Q: The target is ureidoglycolate hydrolase from Thalassobacter: MSTQILTPRPLRPTDFAPYGDVVELGSDHVLINDGRCKRFSDLSALVAEGGRVGISLFQSEVQALPYSCTLLERHPHGSQCFVPMEGCTTLYIVAEDDAGTPVRPKAFVAHGRQAVNIAANTWHGVLTPLSDGGLYTVIDRVDGGPNLEEYPLGMALTVLPGGGAE

The starting minibinder is: SMGDPNSPDGRRARELHRQALAGIDRISNMEPGSPAWRAERARLIAVLREALELAGYLPADARDFARRALKVLEAQ

A: All the structures and outcomes here are model predictions, untested by experiment.

Q: What does I24V, in the binder's first helix, do?

A: It comes out behind the starting design in the prediction. Valine is a carbon shorter than isoleucine, but neither version has a reliable placement on the target, so contacts cannot explain the difference. The start remains the reference.

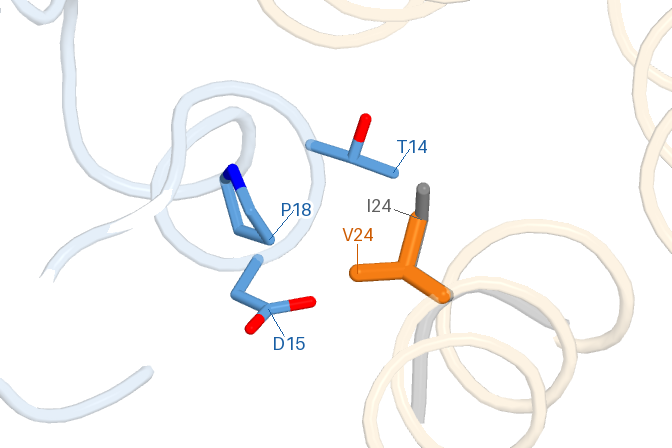
Binder change I24V near target T14, D15 and P18, with the old side chain gray, the new one orange and target residues blue. Dashes in these pictures mark polar contacts in a single prediction; the text goes by what most predictions agree on, which may be fewer bonds.

Q: What about A60K, in the third helix?

A: Predicted affinity increases greatly, and this becomes the reference. The binder now has a credible position, with its lysine just brushing target E49. A long, positive side chain plausibly reaches toward that acid as alanine cannot, though the contact is slight for so large a gain.

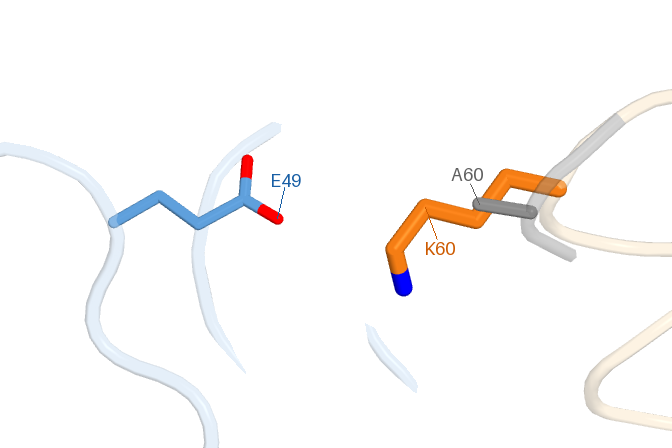
Binder change A60K beside target E49.

Q: With K60 in place, how does L21F fare in the first helix?

A: Predicted binding is about the same, so leucine stays. Both side chains rest against target P18 and E96, suggesting that either hydrophobic shape can cover this patch.

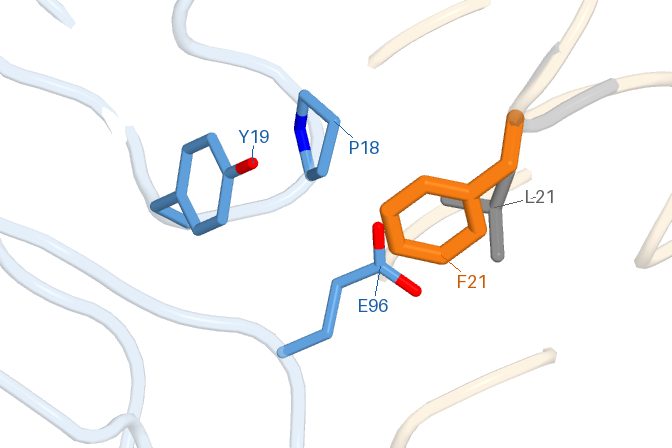
Binder change L21F with target P18, Y19 and E96.

Q: And R68Q, in the third helix?

A: It is expected to be a much weaker binder. The reference's arginine hydrogen-bonds to the backbone of target A17 and P18 and lies against G20 and D21. With glutamine, no dependable binding position emerges. Shorter and neutral, it probably cannot replace arginine's reach and broad hydrogen-bonding tip.

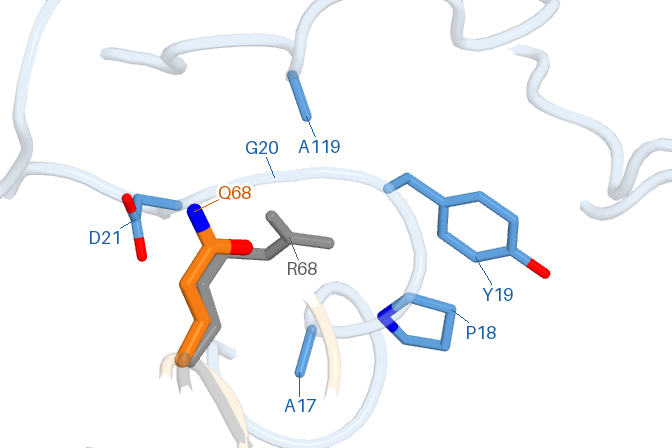
Binder change R68Q, laid onto the reference's pose, with target A17 through D21 and A119.

Q: Next door, what happens with A69I?

A: The design is predicted to bind far worse. The binder's alanine only grazes target A17, and with isoleucine the placement becomes uncertain. A bulky, branched side chain may hold the helix away from the target.

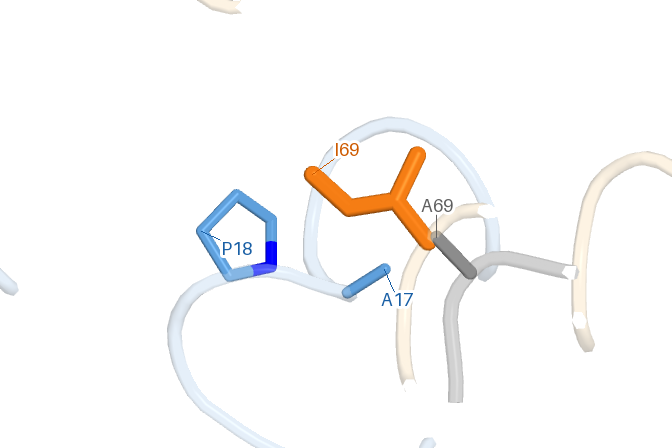
Binder change A69I near target A17 and P18.

Q: What does K60N do?

A: Predicted affinity decreases sharply, so lysine stays. It lightly touches target E49, whereas the asparagine variant has no reliable position. Like the original alanine, asparagine is short and uncharged, which suggests that length, positive charge or both matter here.

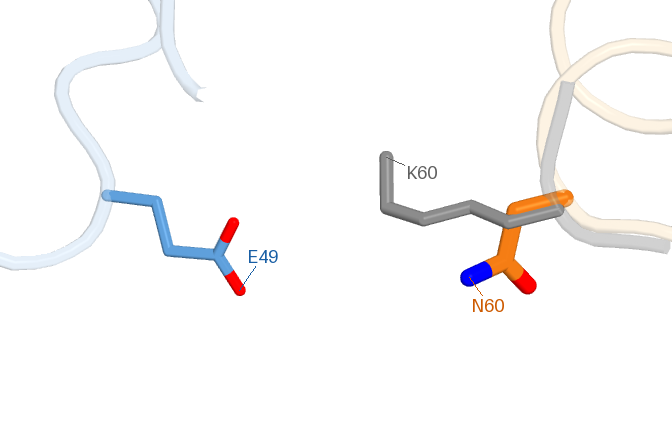
Binder change K60N beside target E49.

Q: How about F65K, also in the third helix?

A: It comes out far behind in the prediction. The binder's phenylalanine sits against target A17 and P18, while lysine retains only P18. A flexible, charged chain is probably a poor substitute for a flat ring on this small nonpolar patch.

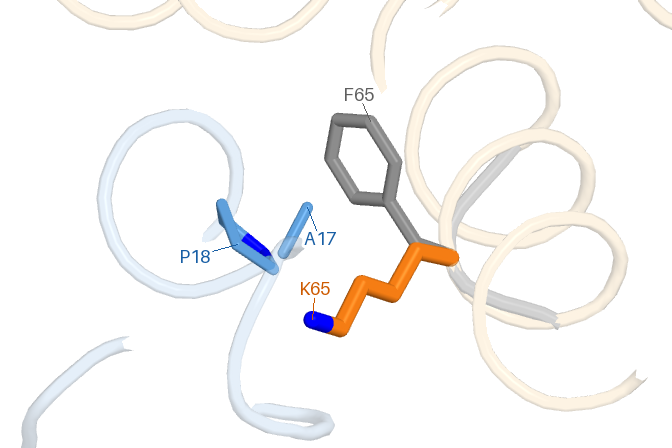
Binder change F65K with target A17 and P18.

Q: What comes of L21K/L73A, spanning the first and third helices?

A: The pair is expected to hurt and is dropped. Binder position 21 trades leucine's packing against target P18 and E96 for a salt bridge with E96. Position 73 loses its faint touch on target T14, which binder I24 now contacts. Lost hydrophobic coverage may outweigh the new charge pair, but neither change can be blamed separately.

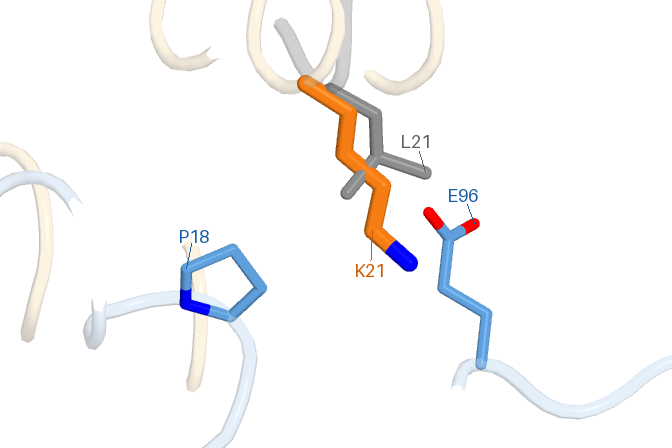
Binder change L21K, from L21K/L73A, with target P18 and E96.

Q: What about G3M, in the binder's N-terminal loop?

A: It is predicted to bind better, and M3 joins K60 in the reference. Neither glycine nor methionine keeps a steady hold on the target, so the contacts leave this gain unexplained.

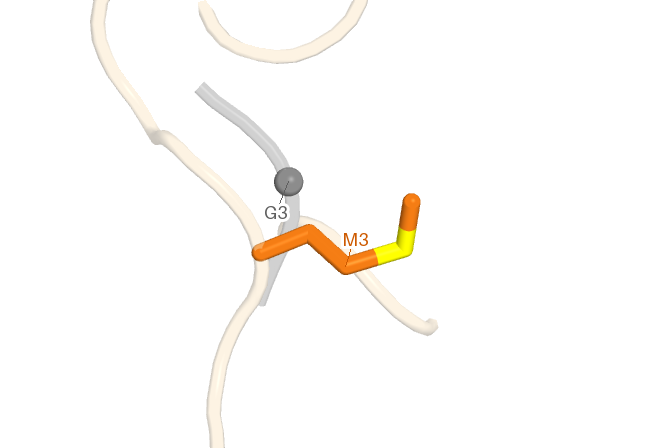
Binder change G3M, with no target residue close enough to draw.

Q: Back at position 65, how does F65R do?

A: It is expected to hurt badly. Phenylalanine lies against target A17 and P18, but with arginine the binder cannot be placed with confidence. Together with the lysine result, this suggests that the patch prefers a hydrophobic partner to a positively charged one.

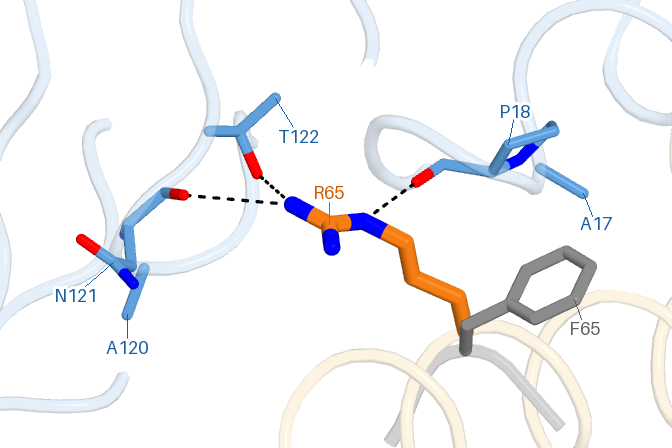
Binder change F65R with target A17, P18, A120, N121 and T122.

Q: And A69K?

A: This is expected to be a far weaker binder. Alanine's light contact with target A17 gives way to an uncertain placement. Lysine and isoleucine differ in chemistry but are both larger than alanine, so limited room is the likeliest shared cause.

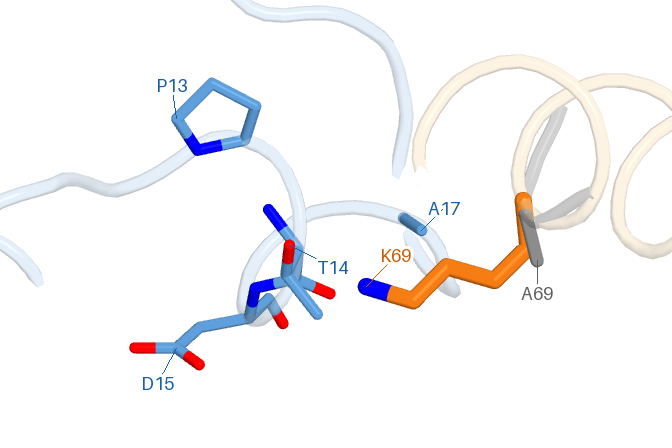
Binder change A69K, laid onto the reference's pose, with target P13, T14, D15 and A17.

Q: What does the round with R68P show?

A: Predicted affinity decreases steeply, and no convincing arrangement remains. Proline cannot supply arginine's hydrogen bonds to the backbone of target A17 and P18, or its reach to G20 and D21. It may also distort the binder's helix.

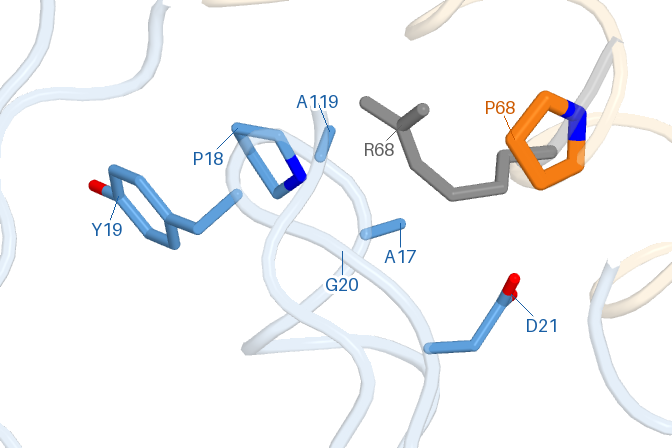
Binder change R68P, laid onto the reference's pose, with target A17 through D21 and A119.

Q: How does D64G fare, in the same helix?

A: It comes out ahead in the prediction, and the reference now carries G3M/A60K/D64G. Neither residue contacts the target consistently, so there is no direct explanation. Removing a negative charge near a target surface that includes acidic residues might help, but that is conjecture.

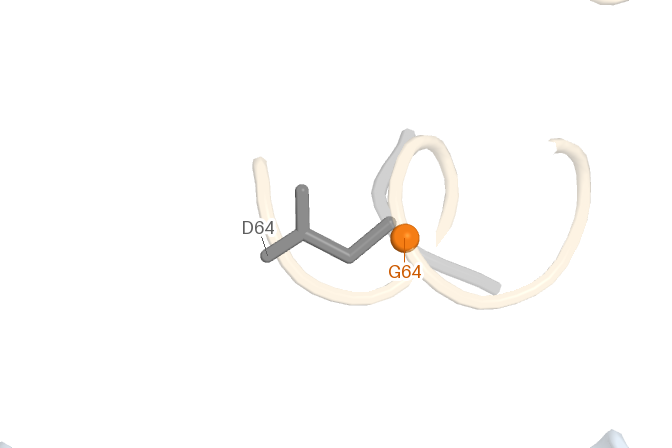
Binder change D64G, with no target residue close enough to draw.

Q: What about S1N, at the binder's N-terminus?

A: Predicted affinity is essentially unchanged, and serine stays. One small polar residue replaces another, and neither forms a lasting contact with the target.

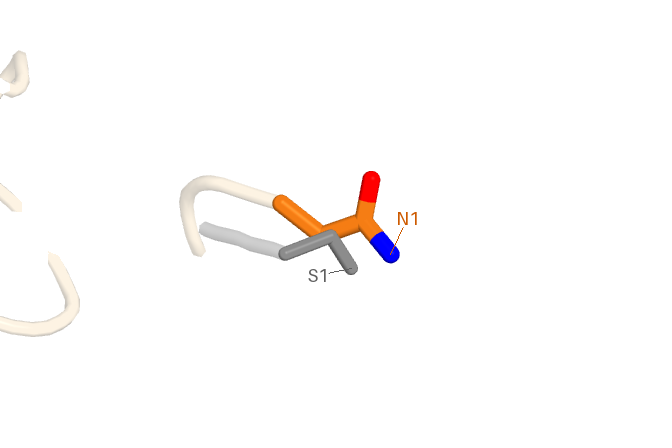
Binder change S1N, with no target residue close enough to draw.

Q: And R68E?

A: It is predicted to bind much worse, with no trustworthy placement. Glutamate cannot donate the hydrogen bonds that arginine gives to the backbone of target A17 and P18, and target D21 may repel it. Since glutamine and proline also fall far behind, losing arginine itself is probably the main cost.

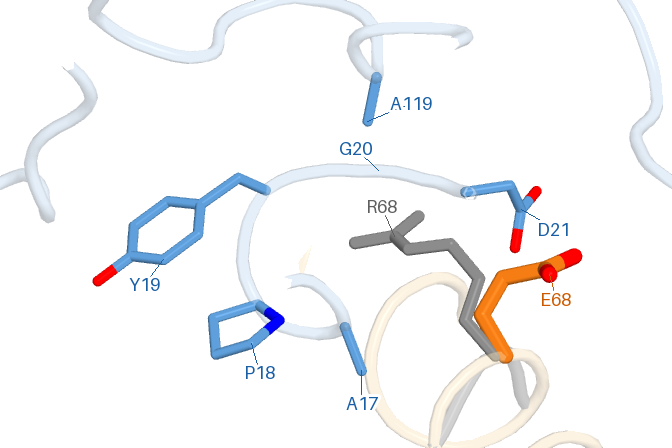
Binder change R68E, laid onto the reference's pose, with target A17 through D21 and A119.

Q: What does L21W/N29D do in the first helix?

A: The pair is expected to help and becomes the reference. In the preceding reference, binder L21 rests only on target P18; tryptophan spreads across P18, Y19 and E96. Binder position 29 exchanges a hydrogen bond to target R9 for a salt bridge. Elsewhere, binder D61 gains contact with target N121, and binder F65 loses target A17. Broader coverage and charge pairing could both contribute, but their shares cannot be separated.

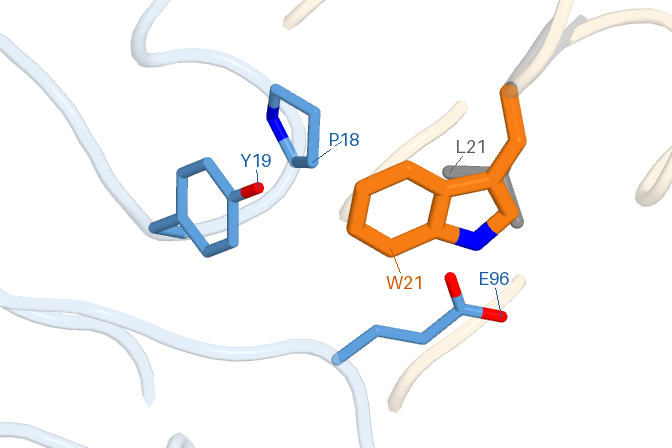
Binder change L21W, from L21W/N29D, with target P18, Y19 and E96.

Q: Which design is best overall?

A: The one carrying G3M/L21W/N29D/A60K/D64G, which is predicted to bind far better than the start and has a confidently modelled interface: SMMDPNSPDGRRARELHRQAWAGIDRISDMEPGSPAWRAERARLIAVLREALELAGYLPKDARGFARRALKVLEAQ

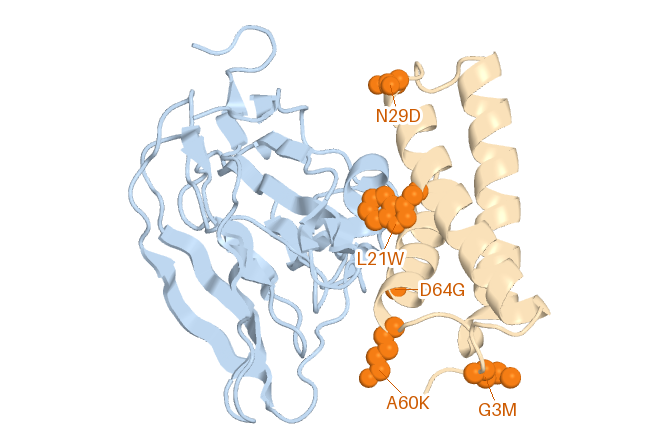
The whole final complex, with the target pale blue, the binder pale orange and side chains that differ from the start as orange spheres.

Q: What does this target want from a binder?

A: The predictions favor hydrophobic cover around target P18, supplied by binder W21, I24 and F65, with V72 against target P13 and T14. Beside that patch they favor arginine at binder position 68, hydrogen-bonding to the backbone of target A17 and P18, and a small residue at 69.

Around this center they favor complementary charges: binder K60 with target E49, now a salt bridge, binder D29 with target R9, and binder D25 with target K106. Hydrogen bonds link binder S28 to target R9 and R12, binder D61 to target N121, binder K71 to the backbone of target D42, and binder Q76 to target T14. Of these outer positions, only 60 is tested alone. Binder M3 and G64 are favored for reasons the contacts do not reveal.

The predictions argue against replacing binder R68, enlarging A69, putting a positive charge in place of F65, or swapping K60 for a short, neutral residue.